# An antibody Fv against a TusA-related sulfurtransferase

Charged side chains are comfortable in water, and a binder that covers them must replace the solvation it takes away. That was the problem at this site on a TusA-related sulfurtransferase from Bacillales, where arginines, carboxylates and a histidine lay among a few hydrophobic residues and loops rich in glycine and proline. All structures and binding outcomes here were computed, and none came from an assay.

The target sequence was: MQGARKEGNKAIIDVRERILNGEHPRNEIFDYVKEAPVGTIFEIHLPRRGQPIITGLESFGMNVIVDDMGPGHFRLTSVKLAEINASQTAESSNTKC

The starting Fv was: VH: EVKLVESGGGLVQPGGSLKLSCAASGIMSEYGWYSWVRQTPEKRLEWVAYIIGRGSRPYYPDTVKGRFTISRDNAKNSLYLQMSSLRSEDTAMYYCARDPENGDLDFVFDVWGAGTTVTVSS VL: DIQMTQSPSSLSASLGGKVTITCKASQDIERYVAWYQHKPGKGPRLLIQYASTLQPDIPSRFTGSGSGRDYSFSISNLEPEDIAIYYCLQTYKGGTFGGGTQLEIK

A model of the two together, with the target as the first chain:
Amino acid sequence: MQGARKEGNKAIIDVRERILNGEHPRNEIFDYVKEAPVGTIFEIHLPRRGQPIITGLESFGMNVIVDDMGPGHFRLTSVKLAEINASQTAESSNTKC
Amino acid sequence: EVKLVESGGGLVQPGGSLKLSCAASGIMSEYGWYSWVRQTPEKRLEWVAYIIGRGSRPYYPDTVKGRFTISRDNAKNSLYLQMSSLRSEDTAMYYCARDPENGDLDFVFDVWGAGTTVTVSS
Amino acid sequence: DIQMTQSPSSLSASLGGKVTITCKASQDIERYVAWYQHKPGKGPRLLIQYASTLQPDIPSRFTGSGSGRDYSFSISNLEPEDIAIYYCLQTYKGGTFGGGTQLEIK
Repeated sequence: MQGARKEGNKAIIDVRERILNGEHPRNEIFDYVKEAPVGTIFEIHLPRRGQPIITGLESFGMNVIVDDMGPGHFRLTSVKLAEINASQTAESSNTKC
Repeated sequence: EVKLVESGGGLVQPGGSLKLSCAASGIMSEYGWYSWVRQTPEKRLEWVAYIIGRGSRPYYPDTVKGRFTISRDNAKNSLYLQMSSLRSEDTAMYYCARDPENGDLDFVFDVWGAGTTVTVSS
Repeated sequence: DIQMTQSPSSLSASLGGKVTITCKASQDIERYVAWYQHKPGKGPRLLIQYASTLQPDIPSRFTGSGSGRDYSFSISNLEPEDIAIYYCLQTYKGGTFGGGTQLEIK
């Protein structure tokens, strides 16, 4: 996905410029997480808190650490602990092993 | 609580210029997202500009791009819309609006002013 | 540009009743739709964000639903203060309002 890069088992997803340009990468992020290997650490950079992204990741059974990095910058940190059903949506899904 | 008040509307000829102002009653966050939206005489609502961050990132639809300029002055708690090359179809009630800095990732506006009227006619 | 087709253009309903307004997008907008109430002499009021998320201080008798291209907004237990024009707004790419729905209480 545009704005994502890997450093070992860590995926760094920075979508701040894309969101500020009017894009909505929420579902793209969820698809990326569903496709990533179990054990992947995600570091997601947002221009706002992104509660719907937090809620969606939590619905996948993931814990999310939210860091306020200062004005216009939030960082979400989470780990993929189990496989996620490819048909799951962030609003209706439980995480499955 | 932020309250927004628009001013600067009036009657102007086609091809003319007008500058609208929006005064905030509370402190405008320097990272808040602000917008101008207009309601036409036909009761249609149209987005015309928004500005994000410290005012470095203005955005416009094609209908007004190159003719309208949004800006903000955080020291004065004010948002502006400079309109030029005005056309009759720019006749509308103009609202300023705010999307708070800690809101969702989509562009929605939770605080609106009462509007200022712009009439473009010969 | 994404078009939003809002229906109906006007409604008349009784106090205590229920009404439903629909918006159809010209493409999949991934639930990026908001619903606004607009009364004369005031700015629009945001009611619902992201298809179904109710704003703070908005009564639960306002509801939203939908996905893909098709979205609905309902008001139950209609009150006299609900007389207004209602608009959907897509926020998927730029911003496009629906044509509006005038609600009357008979």

The prefixes H: and L: mark the binder's heavy and light chains, and unprefixed residues belong to the target. Numbering is sequential along each chain. Each candidate was made from, and compared with, the best design so far, called the template.

## Tyrosines around the combining site

The first candidate combined H:Y31L in CDR-H1 with H:Y59K in CDR-H2. The starting Fv could not be placed reliably on the target, so neither tyrosine had assignable contacts. With both substitutions installed, it was predicted to be an equivalent binder. Its placement stayed uncertain, and the template was kept.

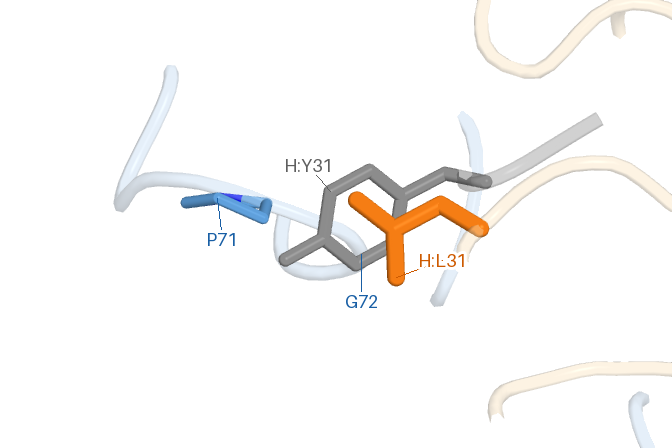
H:Y31L is shown with the old side chain in gray, the new one in orange, and target Pro71 and Gly72 in blue. The close-ups each come from a single predicted structure, whose polar contacts are dashed; a bond that most other predictions lack is treated as absent in the text.

The second paired H:Y59L with L:Y50I in CDR-L2, making two aromatics with unknown partners aliphatic. This variant was expected to fall short of the template and was dropped. Without a dependable model of the complex, neither substitution could be blamed.

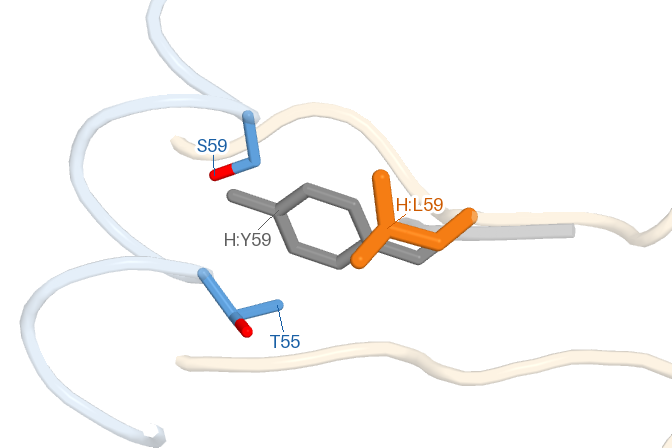
H:Y59L is shown near Thr55 and Ser59, with the old binder laid onto the new pose.

The third enlarged two tyrosines, again of unknown contacts, through H:Y50W in CDR-H2 and L:Y92W in CDR-L3. The computed outcome was essentially no change. The larger rings brought no settled orientation and were not retained.

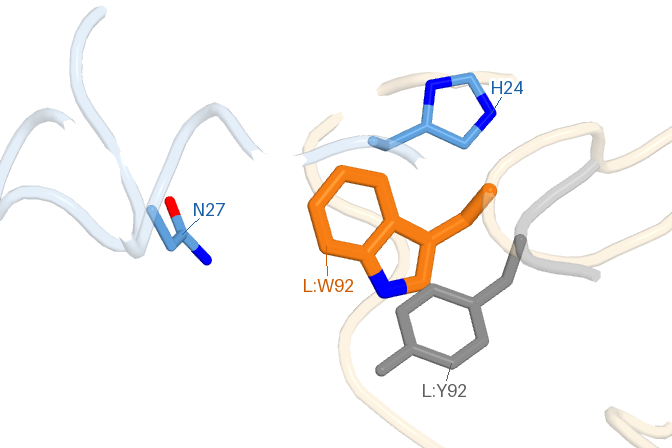
L:Y92W is shown with His24 and Asn27.

## CDR-H3 and the light-chain loops

Next came H:N102H in CDR-H3 with L:T91W in CDR-L3, where the original residues likewise had no defined partners. With these made, recognition was predicted to improve, and the candidate became the template.

The complex could now be interpreted. The backbone of L:Trp91 hydrogen-bonded to His24, while H:His102 made no consistent contact. A main-chain bond does not require an indole, so the tryptophan may have helped by shaping its loop, but the two substitutions were never separated and either could have been responsible.

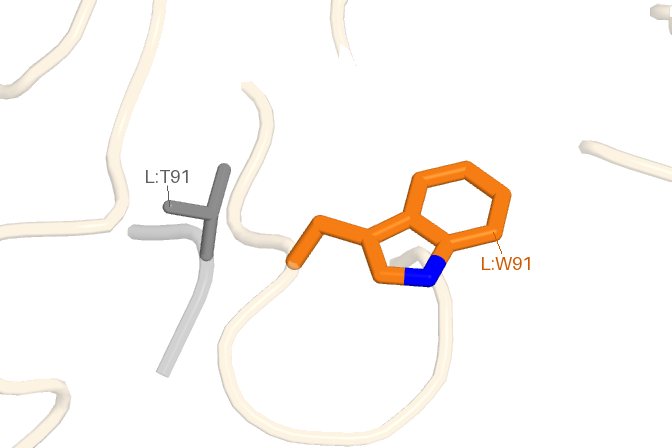
L:T91W is shown, with no target residue near enough to draw.

L:V33L lengthened a CDR-L1 side chain that had no persistent contact with the target. The prediction was neutral for binding. Leucine did not engage the target either, which probably explained the indifference, and valine stayed.

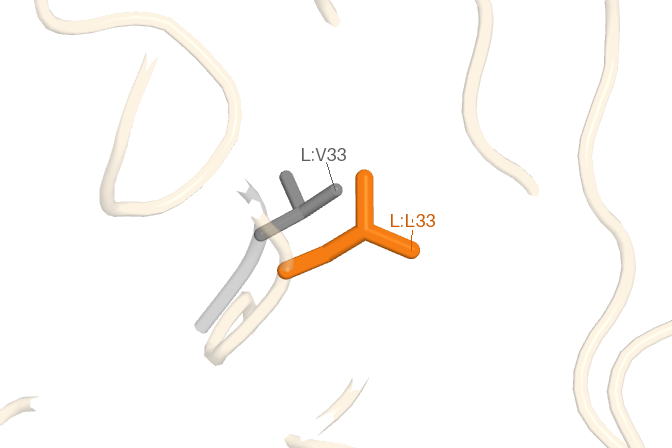
L:V33L is shown without any target residue in range.

Another candidate joined H:D104E to L:K93L. H:Asp104 had hydrogen-bonded through its backbone to Arg48, bonded to the backbones of Gly50 and Gln51, and rested against Gly50. L:Lys93 had only grazed Gly22. With this pair installed, the Fv was predicted to be a far inferior binder, and it was rejected.

No reliable placement survived. Glutamate keeps the charge but adds a methylene, which could have put the carboxylate out of register with the target's main chain. That seemed the likelier cause, though the lost lysine may have contributed.

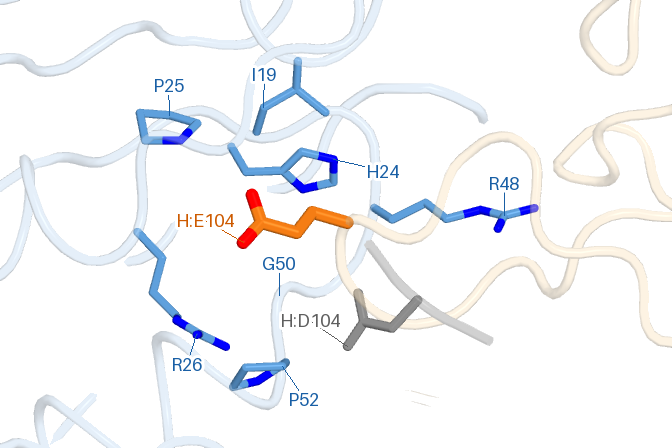
H:D104E is shown on the earlier design's pose, among target residues including Arg48, Gly50 and Pro52.

H:R54N in CDR-H2 was then tried with L:Y32R in CDR-L1. H:Arg54 had brushed Pro71, and L:Tyr32 had lain against His24. The variant was expected to bind less well than the template and was set aside. Its orientation was uncertain. Replacing an aromatic ring with a cation near His24 and Arg26 might have been unfavorable, but the heavy-chain change confounded that reading.

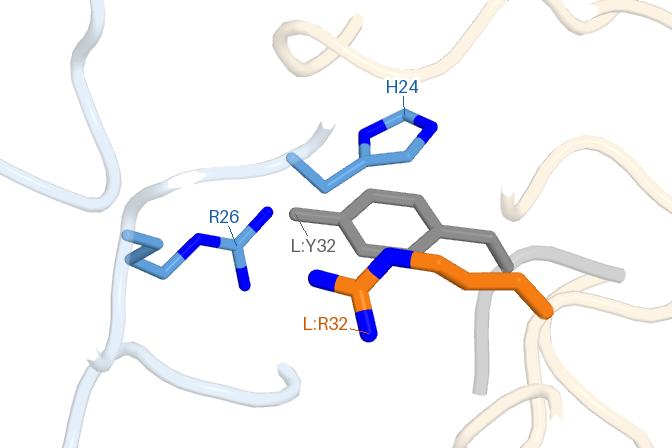
L:Y32R is shown with His24 and Arg26.

L:Y32H alone exchanged the ring resting on His24 for a smaller, more polar one. The computed outcome was a steep decline, so tyrosine remained. The variant could not be placed with confidence, leaving no contacts to explain the loss. Perhaps this template was too tenuously seated to tolerate a change beside His24.

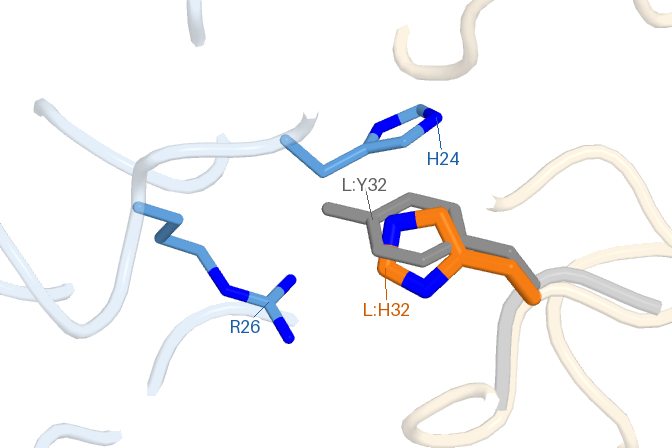
L:Y32H is shown near His24 and Arg26, with the variant laid onto the earlier design's pose.

## Around Arg48 and His24

H:G103S added a small hydroxyl side chain to CDR-H3, where glycine had just reached Arg48. With serine there, modelled recognition improved, and this became the template. H:Ser103 hydrogen-bonded to Arg48. An extra polar partner for the arginine plausibly accounted for the gain, and replacing glycine may also have restrained the loop.

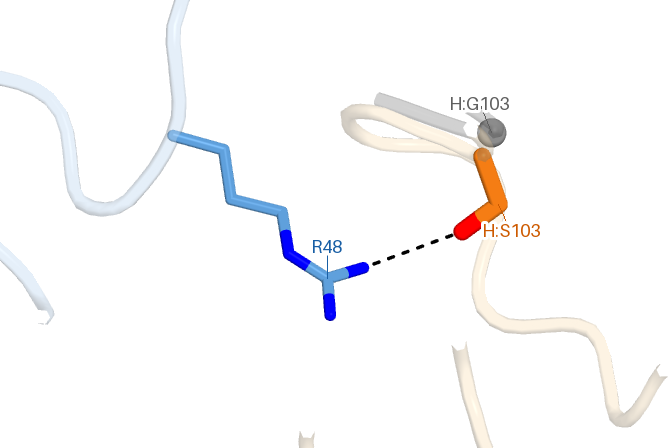
H:G103S is shown beside Arg48.

H:G32D replaced a CDR-H1 glycine that also skimmed Arg48. The substitution was predicted to stabilize binding and was carried forward. H:Asp32 still met Arg48 only marginally, with no salt bridge, so direct contacts did not explain the benefit. Longer-range attraction to the arginine or a less flexible loop were both possible.

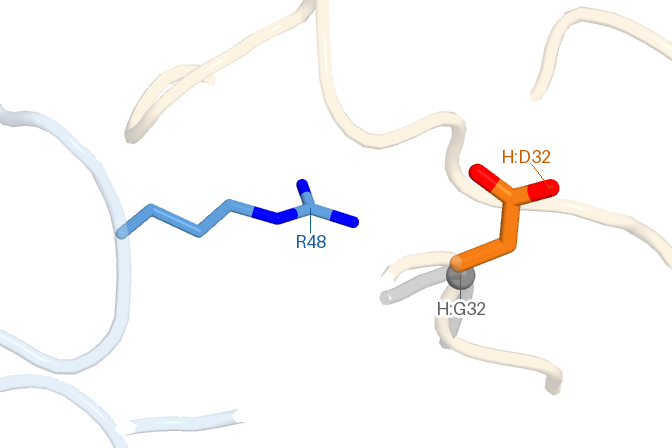
H:G32D is shown beside Arg48.

L:Y32H was tried on this updated template, in which the tyrosine still leaned on His24. With histidine installed, the Fv was predicted to be an equivalent binder, and the template stood. L:His32 preserved the packing and added a hydrogen bond to His24, for no net advantage. The same substitution had been very costly before, which suggested that the two intervening heavy-chain changes had made the complex more tolerant.

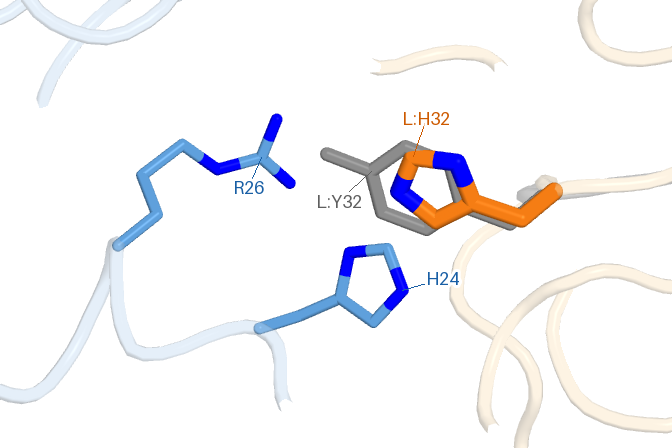
L:Y32H is shown with His24 and Arg26.

H:E101D shortened a CDR-H3 side chain that had made only glancing contact with Arg48 and Phe74. This candidate was expected to fall far short of the template and was discarded.

H:Asp101 still grazed Arg48 but no longer reached Phe74, and the Fv shifted on the target. L:Trp91 and L:Tyr92 lost their backbone hydrogen bonds to His24, and L:Tyr92 also lost its packing there. The glutamate's length apparently supported an orientation that let both chains engage, a role its own sparse contacts would not have suggested.

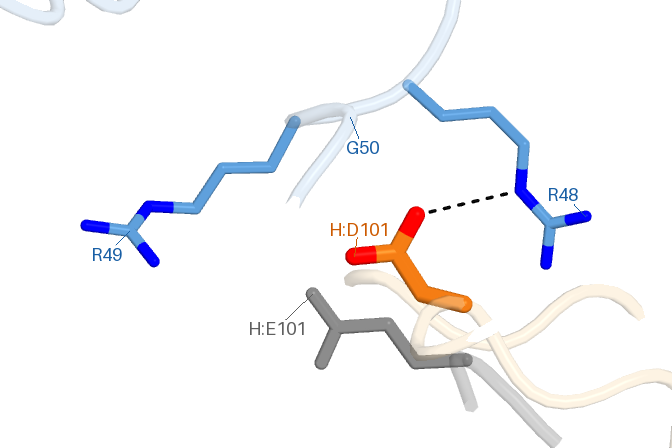
H:E101D is shown with Arg48, Arg49 and Gly50, the old binder laid onto the new pose.

## The first CDR of each chain

H:Y31S removed a ring that had packed against Asp68, Gly70, Pro71 and Phe74. The tyrosine had also hydrogen-bonded to Asp68 and, through its backbone, to Arg48. The predicted outcome was a decline, and tyrosine was kept.

H:Ser31 retained only the backbone bond. Elsewhere, H:Tyr59 traded its hydrogen bond to Glu17 for one to the backbone of Leu20. Serine was presumably too short to cover the patch or bring its hydroxyl to Asp68. The earlier neutral result with leucine here said little, since it involved a second substitution and an Fv with no defined placement.

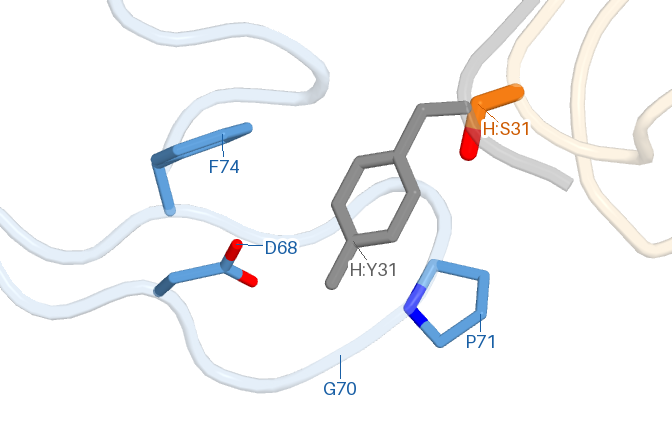
H:Y31S is shown with Asp68, Gly70, Pro71 and Phe74.

L:V33L came up again, with the valine still lacking any regular target partner. Recognition was predicted to continue unaltered, and the substitution was not adopted. Leucine again found nothing to hold, consistent with a position outside the interface.

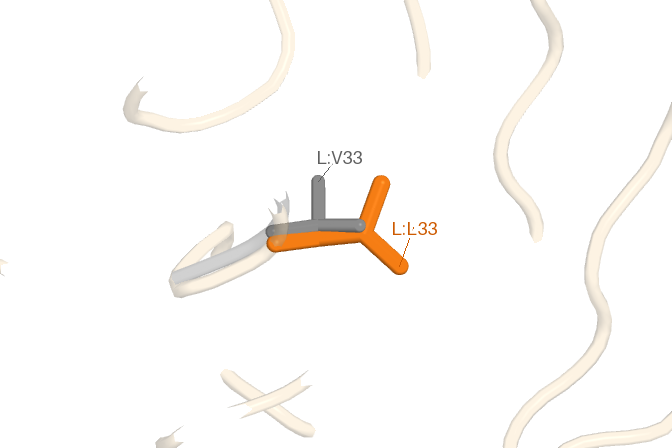
L:V33L is shown, with no target residue close enough to include.

L:Y32H and L:V33L were also combined, changing both the tyrosine against His24 and its noncontacting neighbor. The computed verdict was neutral, leaving the template in place. L:His32 packed against His24, this time without the hydrogen bond, and L:Leu33 remained uninvolved. In this background, either ring seemed sufficient beside His24.

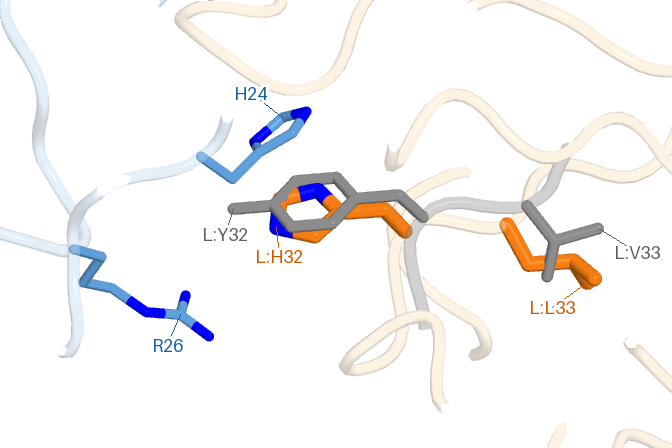
L:Y32H and L:V33L are shown with His24 and Arg26.

## The assembled interface

The best design overall carried H:G32D, H:N102H, H:G103S and L:T91W. It was predicted to bind far better than the starting Fv, although confidence in its modelled interface was only moderate.

Its sequence was: VH: EVKLVESGGGLVQPGGSLKLSCAASGIMSEYDWYSWVRQTPEKRLEWVAYIIGRGSRPYYPDTVKGRFTISRDNAKNSLYLQMSSLRSEDTAMYYCARDPEHSDLDFVFDVWGAGTTVTVSS VL: DIQMTQSPSSLSASLGGKVTITCKASQDIERYVAWYQHKPGKGPRLLIQYASTLQPDIPSRFTGSGSGRDYSFSISNLEPEDIAIYYCLQWYKGGTFGGGTQLEIK

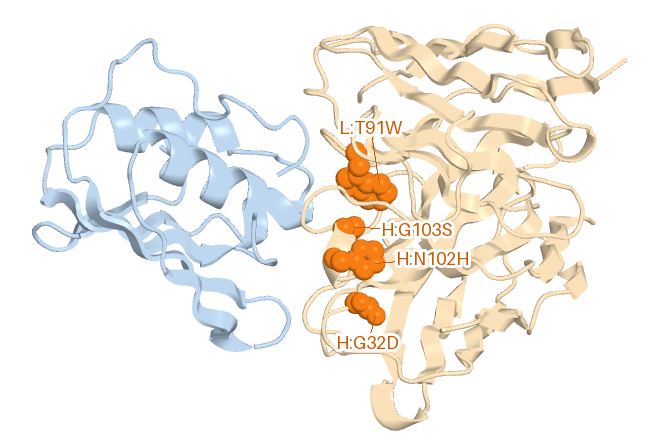
The whole complex is shown with the target in pale blue, the binder in pale orange, and side chains that differ from the start as orange spheres.

The predictions favored surrounding Arg48 with acidic and hydrogen-bonding groups. H:Asp99 supplied a salt bridge, H:Ser103 a hydrogen bond and H:Asp32 a nearby negative charge. The backbones of H:Tyr31, H:Asp99, H:Pro100 and H:Asp104 also bonded to the arginine, while H:Trp33 packed against it. On the flanks, the models favored tyrosine over serine at H:31, covering the Asp68 to Phe74 patch, and a light chain that held His24 through the backbones of L:Trp91 and L:Tyr92 and a ring at L:32, most dependably tyrosine.

Other contacts were never tested individually. H:Ile52, H:Leu105 and H:Phe107 offered hydrophobic surface to Leu20 or Ile19, and H:Arg57 and H:Tyr59 gave Glu17 polar partners.

The predictions argued against shortening H:Glu101 and, less certainly because the substitutions came in pairs, against lengthening H:Asp104 or placing arginine at L:32. Near Arg48, they favored acidic side chains of a particular length, and preserving the charge alone was not enough.